Target, the putative catalytic core domain-containing protein of the NTP pyrophosphohydrolase MazG from Lacticaseibacillus paracasei: MNGKEFEALLDDVKNQLKTIRMYANTGDDGNAHGYEDDLYWFVMNAIREKNMTMEQAKQLINESFKARDIDFSHWYE

Starting binder, a nanobody (VHH) of 115 residues: QVQLQESGGGLVQAGGSLRLSCAASGSSVFGLSMTWYRQAPGKQREWVATMDIFGDTEYASSVEGRFTLSRDNAKNTVYLQMNSLKPEDTAVYYCNLERRRADYWGQGTQVTVSS

Predicted structure:
């Protein structure tokens, strides 16, 4: 995949992480969790539908998994 | 729960412009396909424009070159910029959000273009 195109996808993931973090910081764990799921859906579809290298795919996945480190309930209780 | 709220409709003279908004809650617009439809009285619902999850856009031939989709992920909102409006653009405009395997609809916003 072209480097500029890949960087745009990666920036989209980083911006979604900021949105997830914002909801987590306000205690809105429901939205944080929903946006985390949407982030994983986006990454899976990008890998499926875009022509990227394994290195690019791994980088995109690793960036998205930073959502697991954000402090909110990843469970609905 | 996913909810959509359209806004920005109104009365405008032919040749004028409006910007419609579709604000989403309960889901990000980031991972979703967003479509605008319109329906005039006594007519079937008509596809207007679609933005896929990557932001790529497609338009009906009747609006191409006049209407533009855009997305603001920070505001979780999709916009339809409507320029060079014609009386035949008069309709209720609906946004539709396809999230994975389900469709969600807003209640619509009225656009009326006077000659």
């Amino acid at each position: 995949m072209n480097g500029k195109e890949f960087e745009a996808l990666l920036d989209d993931v980083k911006n979604q992480l900021k949105t997830i973090r914002m909801y987590a910081n306000t205690g809105d764990d429901g939205n944080a969790h929903g946006y985390e799921d949407d982030l994983y859906w986006f990454v899976m579809n990008a890998i499926r539908e875009k022509n990227m290298t394994m290195e690019q795919a791994k980088q995109l996945i690793n960036e998205s998994f930073k959502a697991r480190d954000i402090d909110f309930s990843h469970w609905y209780e | 729960q996913v909810q959509l709220q359209e806004s920005g409709g109104g009365l405008v003279q032919a040749g004028g412009s409006l910007r419609l908004s579709c604000a989403a809650s309960g889901s990000s617009v980031f991972g979703l396909s967003m479509t605008w439809y319109r329906q005039a009285p006594g007519k079937q619902r008509e596809w207007v424009a679609t933005m896929d999850i990557f932001g790529d856009t497609e338009y009906a031939s009747s609006v191409e070159g006049r209407f533009t989709l855009s997305r603001d992920n920070a505001k979780n909102t999709v916009y339809l910029q409507m320029n060079s409006l014609k009386p035949e653009d008069t309709a209720v405009y609906y946004c539709n959000l396809e999230r994975r395997r389900a469709d969600y609809w807003g209640q619509g916003t009225q656009v009326t273009v006077s000659s």

The site was a mostly helical surface of the target. It combined aromatic and aliphatic residues (L9, Y35, W41, F42, A46), acidic ones (D12, D37, D38, E49) and small or polar ones (Q16, T19, G34, N45), with K50 in a loop. All structures here were computer models, and every effect on binding was predicted by scoring them rather than measured. Both chains are numbered sequentially, without an antibody scheme. Each variant was made from the best design so far, called the parent, and compared with it. The starting nanobody could not be placed on the target with confidence.

The first variant combined I to L at position 53 with F to V at position 54, both in CDR2, where the original residues had no reliable contacts to assign. It underperformed the parent in silico. Its placement was also uncertain, so the contacts offered no explanation.

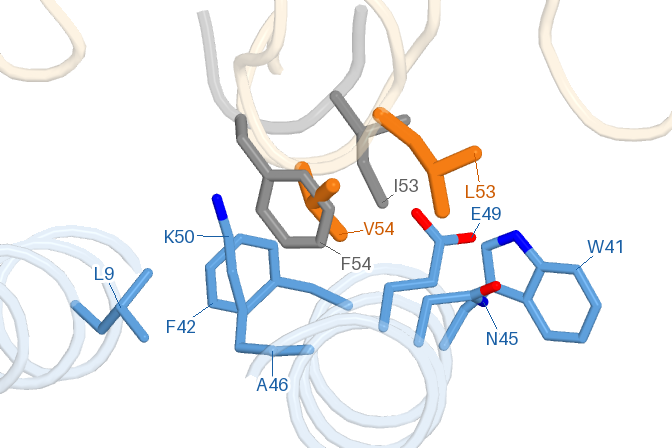
Binder mutations I to L at position 53 and F to V at position 54, with old side chains in gray, new ones in orange, and target residues including W41, F42 and N45 in blue. The close-ups each come from a single predicted structure, whose polar contacts are dashed; the text goes by what most predictions agree on, which may be fewer bonds.

S to G at position 27, in CDR1, was paired with R to K at position 100, in CDR3. Neither old residue had a known partner. Predicted binding was weaker. No dependable complex emerged, and the effect of a more flexible backbone could not be separated from that of a different basic side chain.

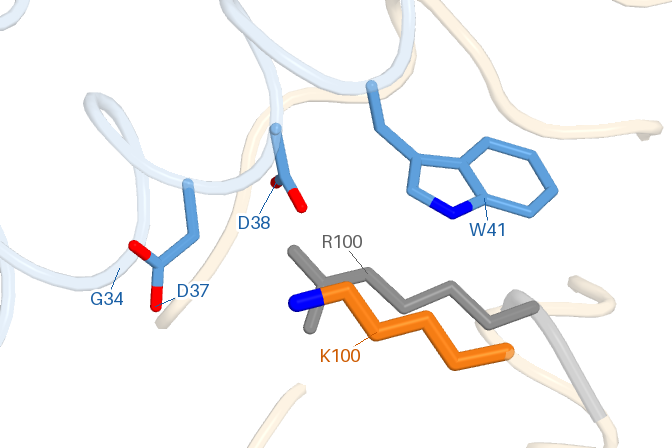
R to K at binder position 100, with target G34, D37, D38 and W41.

A single CDR1 mutation, S to D at position 28, replaced a serine whose contacts were likewise undefined. The variant was inferior by the score. With the added negative charge, the nanobody still lacked a trustworthy position, leaving the cause open.

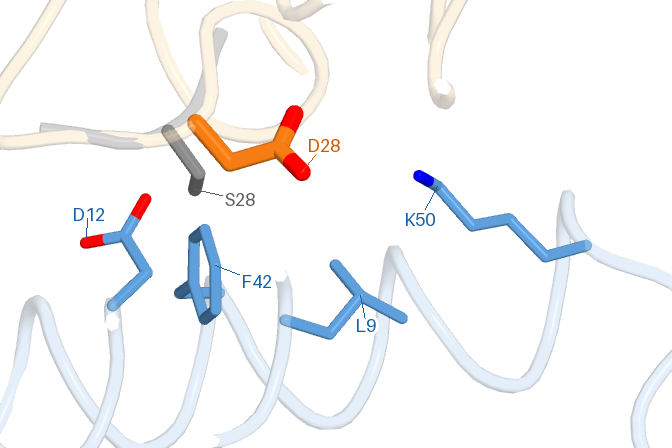
S to D at binder position 28, with the old binder laid onto the new pose beside target L9, D12, F42 and K50.

R to S at position 100 exchanged a long, charged side chain of unknown contacts for a short, neutral one. This weakened predicted binding. The arginine seemed to contribute something, although the model was too uncertain to show what.

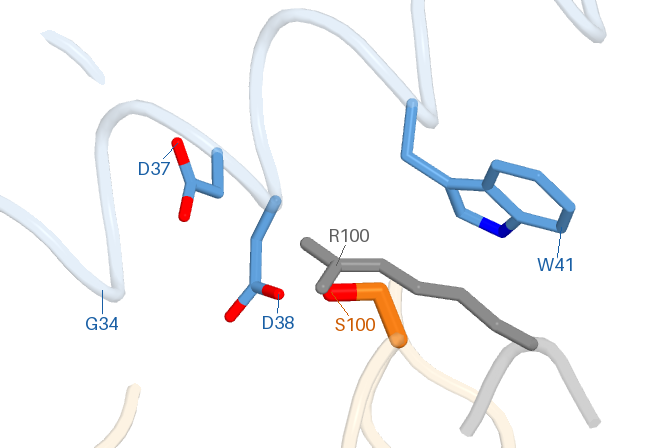
R to S at binder position 100, shown with target G34, D37, D38 and W41.

Still on the starting sequence, S to L at position 28 put a hydrophobic side chain in place of the unassigned serine. The variant outperformed the start in silico and became the parent. The nanobody now adopted a credible pose, with its L28 lying against target T19 and Y35. Leucine probably supplied a nonpolar anchor on the threonine methyl group and tyrosine ring, which neither serine nor aspartate could offer.

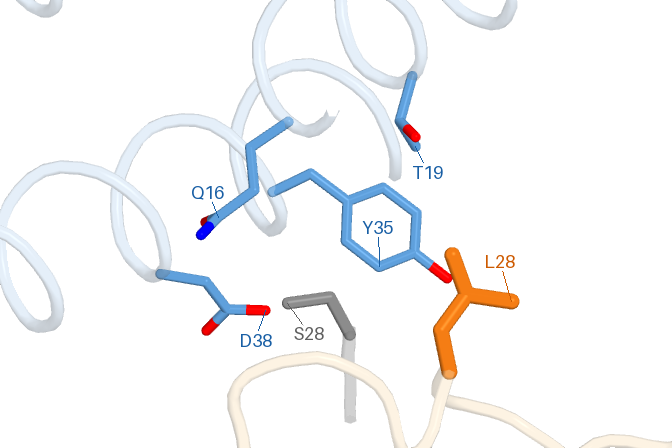
S to L at binder position 28, with target Q16, T19, Y35 and D38.

F to W at position 30 enlarged a CDR1 ring that rested against target D12 and Q16. Predicted binding was about the same, and the parent was kept. The tryptophan lay against target N15 instead, apparently trading one polar patch for another of similar value.

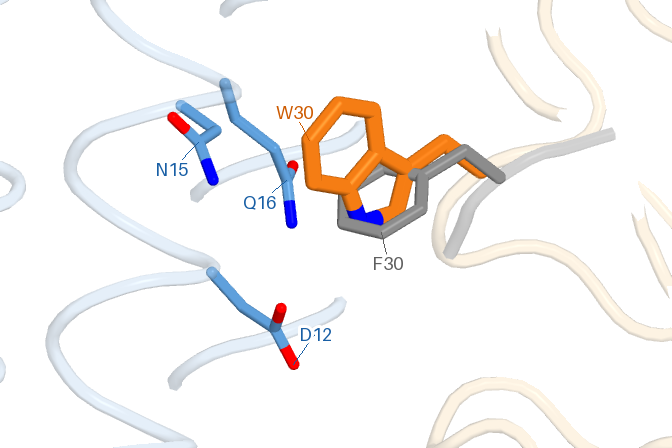
F to W at binder position 30, with target D12, N15 and Q16.

The next variant carried L to Q at position 32 and I to M at position 53. Binder L32 had only grazed target D38, while binder I53 sat against target F42 and N45. The modelled interface improved, and both mutations were carried forward. The new glutamine formed a hydrogen bond to target D38, and the methionine kept the partners of the isoleucine. An amide plausibly suited the carboxylate better than a hydrocarbon did, but the flexible methionine may also have fitted better, and neither mutation was tested alone.

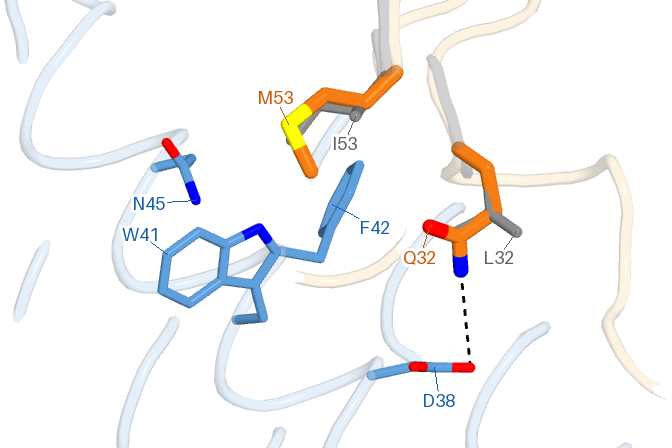
L to Q at binder position 32 and I to M at position 53, with target D38, W41, F42 and N45.

L to I at position 28 moved the branch point of the side chain touching target T19 and Y35. The variant was level with the parent by the score, so leucine stayed. Isoleucine kept both contacts and added a hydrogen bond from its backbone to target Y35, with no evident benefit. Hydrophobic character seemed to matter more here than exact shape.

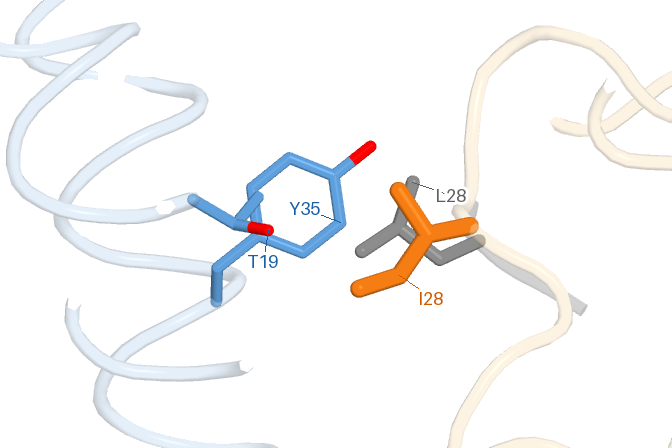
L to I at binder position 28, with target T19 and Y35.

L to D at position 28 came together with R to Y at position 101. The leucine had covered target T19 and Y35, and the CDR3 arginine had leaned on target W41. The pair underperformed in silico. Aspartate made a hydrogen bond to target T19 and stayed against Y35, while the new tyrosine still met target W41. The backbone of binder S27 also bonded to target Y35, and binder F30 reached target N15. The cost of partly burying a charge may have outweighed these additions, in line with the earlier aspartate result, though the tyrosine could share the blame.

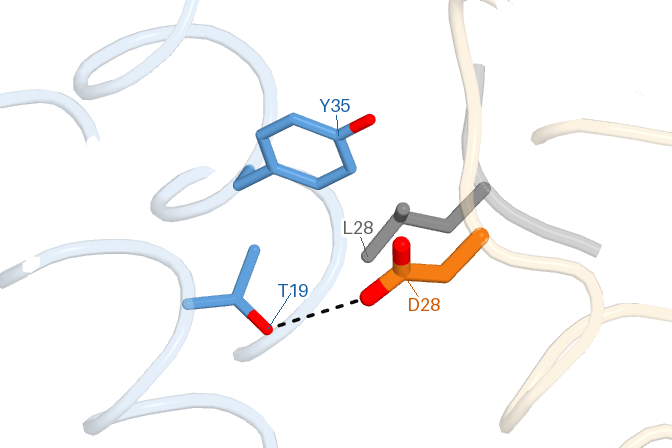
L to D at binder position 28, with target T19 and Y35.

M to F at position 53 introduced a ring where methionine had nestled against target F42 and N45. Predicted binding was far weaker, and the nanobody could no longer be positioned reliably. Since both isoleucine and methionine had been accommodated, the space was probably unsuited to a broad, rigid aromatic group.

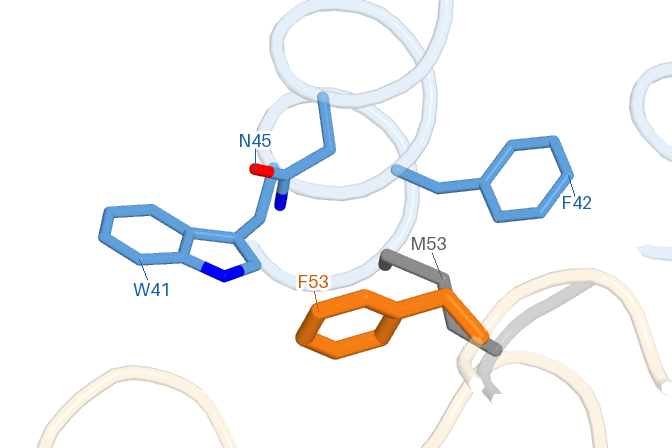
M to F at binder position 53, with target W41, F42 and N45.

R to H at position 100 altered a residue whose partners were now visible. The arginine formed a salt bridge with target D38, donated a hydrogen bond to the backbone of target G34, and lay along target D37, D38 and W41. With histidine, the modelled interface deteriorated. The new side chain touched only target D38, with a hydrogen bond in place of the salt bridge, and binder R99 lost its packing against that same aspartate. Histidine, shorter and mostly neutral, likely lacked the reach and charge for this acidic patch.

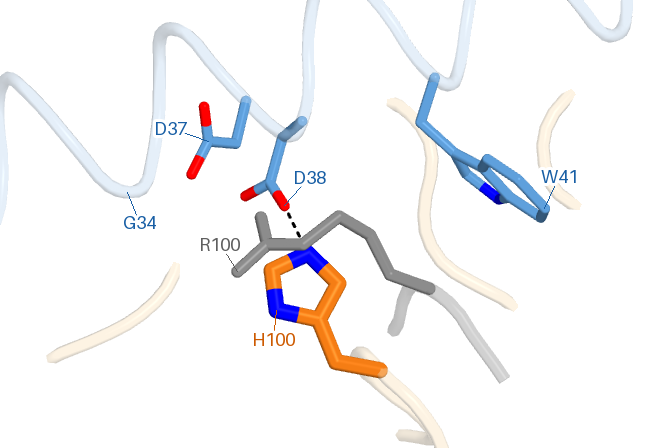
R to H at binder position 100, with target G34, D37, D38 and W41.

R to G at position 101 removed the neighbouring side chain, which had rested on target W41. This variant was superior by the score and became the parent. Glycine made only glancing contact with the tryptophan, so the contacts did not explain the gain. It may have relieved crowding or let CDR3 bend more comfortably.

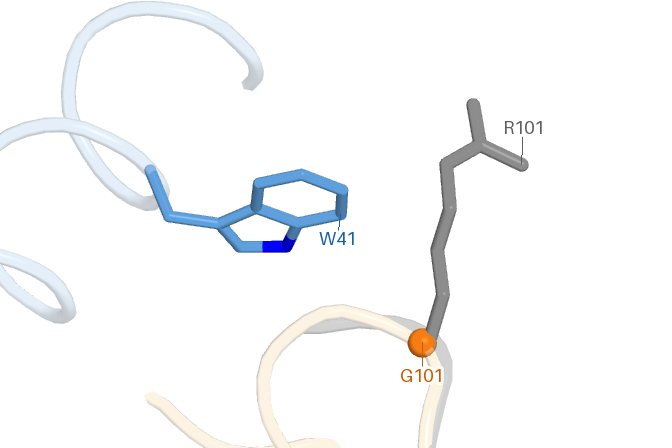
R to G at binder position 101, with target W41.

F to L at position 54 was combined with R to K at position 100. The phenylalanine had spread across target L9, F42, N45, A46, E49 and K50, and the arginine had engaged target G34, D37, D38 and W41. The modelled interface deteriorated sharply. Leucine no longer reached target L9 or K50, and lysine found no lasting partner. Binder M53 came away from target F42 and binder R99 lost its packing on target D38, although binder F30 picked up target L39 and F42. Both mutations plausibly contributed, as leucine covered less surface and lysine kept the charge without arginine's flat, hydrogen-bonding guanidinium group.

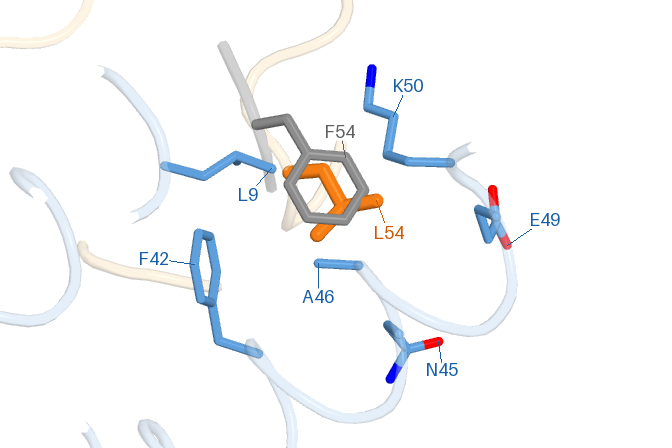
F to L at binder position 54, with target L9, F42, N45, A46, E49 and K50.

D to E at position 56 lengthened a CDR2 residue that formed a salt bridge with target K50. Predicted binding hardly changed, and aspartate was retained. Glutamate made the same bridge, suggesting that the flexible lysine could adjust to either acid.

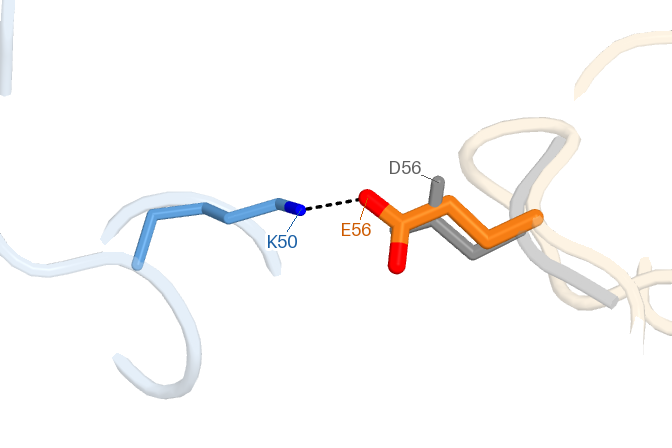
D to E at binder position 56, with target K50.

M to I at position 34 changed a CDR1 residue with no persistent contact to the target. The variant roughly matched the parent in silico and was not adopted. Isoleucine also stayed out of the interface, which probably explained why this conservative exchange mattered so little.

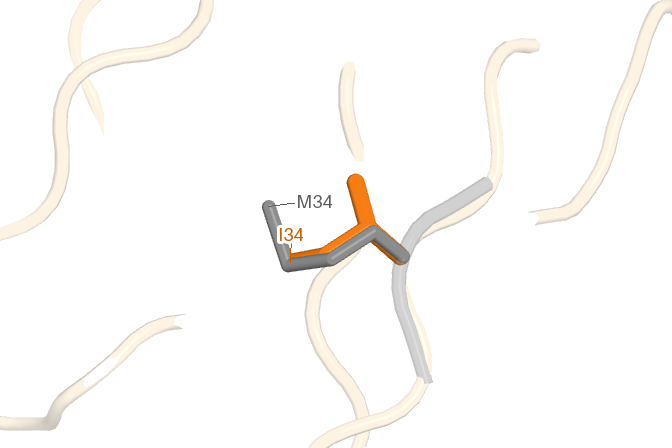
M to I at binder position 34, with no target residue close enough to be drawn.

Another variant joined D to Q at position 56 with G to E at position 101. The aspartate had paired with target K50, and the glycine had just brushed target W41. The result was inferior by the score. Glutamine held no stable contact, glutamate lay against target W41, and binder R100 lost its packing on target D38. Losing the salt bridge to the lysine and bringing an acid near the target's acidic patch were both plausible costs, but their shares could not be told apart.

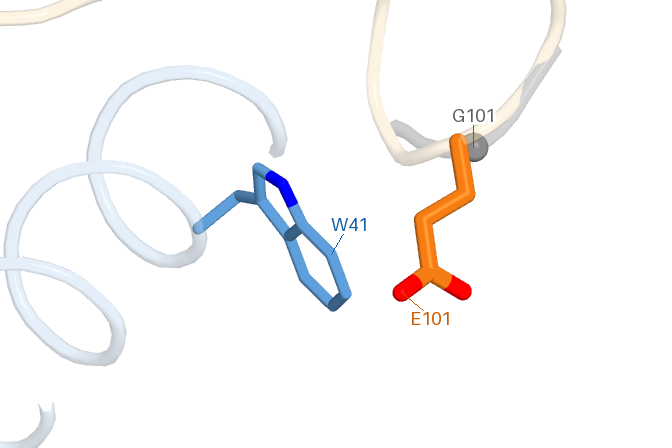
G to E at binder position 101, with target W41.

F to V at position 30 was tried with E to K at position 58. The phenylalanine had touched target D12 and Q16, whereas the CDR2 glutamate had no regular partner. Predicted binding was weaker than the parent's. Valine kept only target D12, and lysine did not engage the target. Binder L28 gained contact with target Q16 and binder R71 formed a salt bridge with target D12, but the hydrogen bond from binder Q32 to target D38 disappeared. These scattered changes suggested an unfavorable shift in the pose, attributable to neither mutation alone.

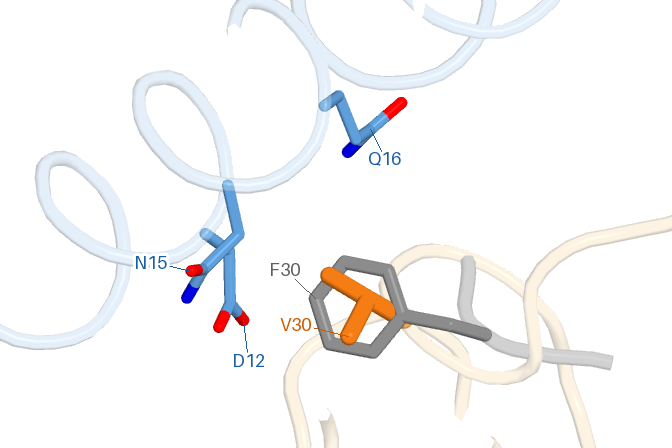
F to V at binder position 30, with target D12, N15 and Q16.

F to V at position 30 was then paired with G to N at position 31. In the parent, the phenylalanine lay on target D12 and Q16, and the glycine skimmed target F42. The variant outperformed the parent in silico, and both mutations were kept. Valine had no consistent contact, while asparagine hydrogen-bonded to target Q16 and fitted against both Q16 and F42. Binder L28 left target T19 but gained a hydrogen bond from its backbone to target Y35. The asparagine's contacts offered a likely explanation, perhaps with the smaller valine making room, although no variant isolated it.

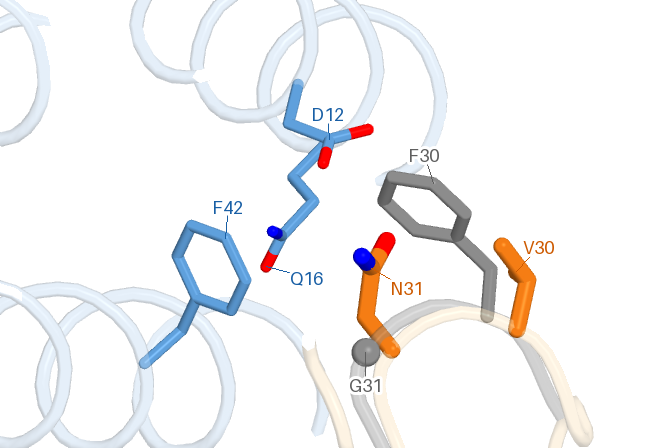
F to V at binder position 30 and G to N at position 31, with target D12, Q16 and F42.

That variant was the best design overall, with a confidently modelled interface and far stronger predicted binding than the start. It carried S to L at position 28, F to V at position 30, G to N at position 31, L to Q at position 32, I to M at position 53 and R to G at position 101.

Final binder: QVQLQESGGGLVQAGGSLRLSCAASGSLVVNQSMTWYRQAPGKQREWVATMDMFGDTEYASSVEGRFTLSRDNAKNTVYLQMNSLKPEDTAVYYCNLERRGADYWGQGTQVTVSS

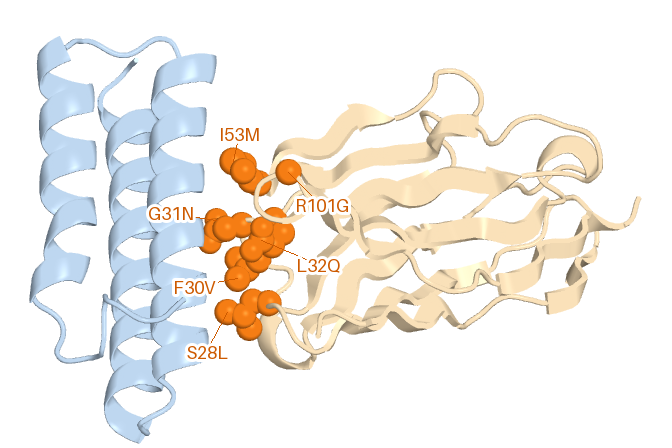
The whole final complex, with the target in pale blue, the binder in pale orange and the side chains that differ from the start as orange spheres.

The predictions favored a binder that engaged this target through all three CDRs. In CDR1, they favored leucine or isoleucine at position 28 against target Y35, and the best design placed amides at positions 31 and 32 to hydrogen-bond with target Q16 and D38. In CDR2, the preferred arrangement was a flexible, nonaromatic hydrophobe at position 53 on target F42 and N45, phenylalanine at position 54 spanning the patch around target L9, F42 and A46, and either acid at position 56 opposite target K50. In CDR3, arginines at positions 99 and 100 both paired with target D38, the latter also reaching target G34, D37 and W41, and glycine was preferred at position 101.

The predictions argued against aspartate at binder position 28, phenylalanine at position 53 and replacing the arginine at position 100. On the less direct evidence of paired mutations, they also disfavored shrinking position 54 or neutralizing position 56. Added contacts alone were a poor guide, and the favored designs generally matched each side chain's size and polarity to the patch it faced.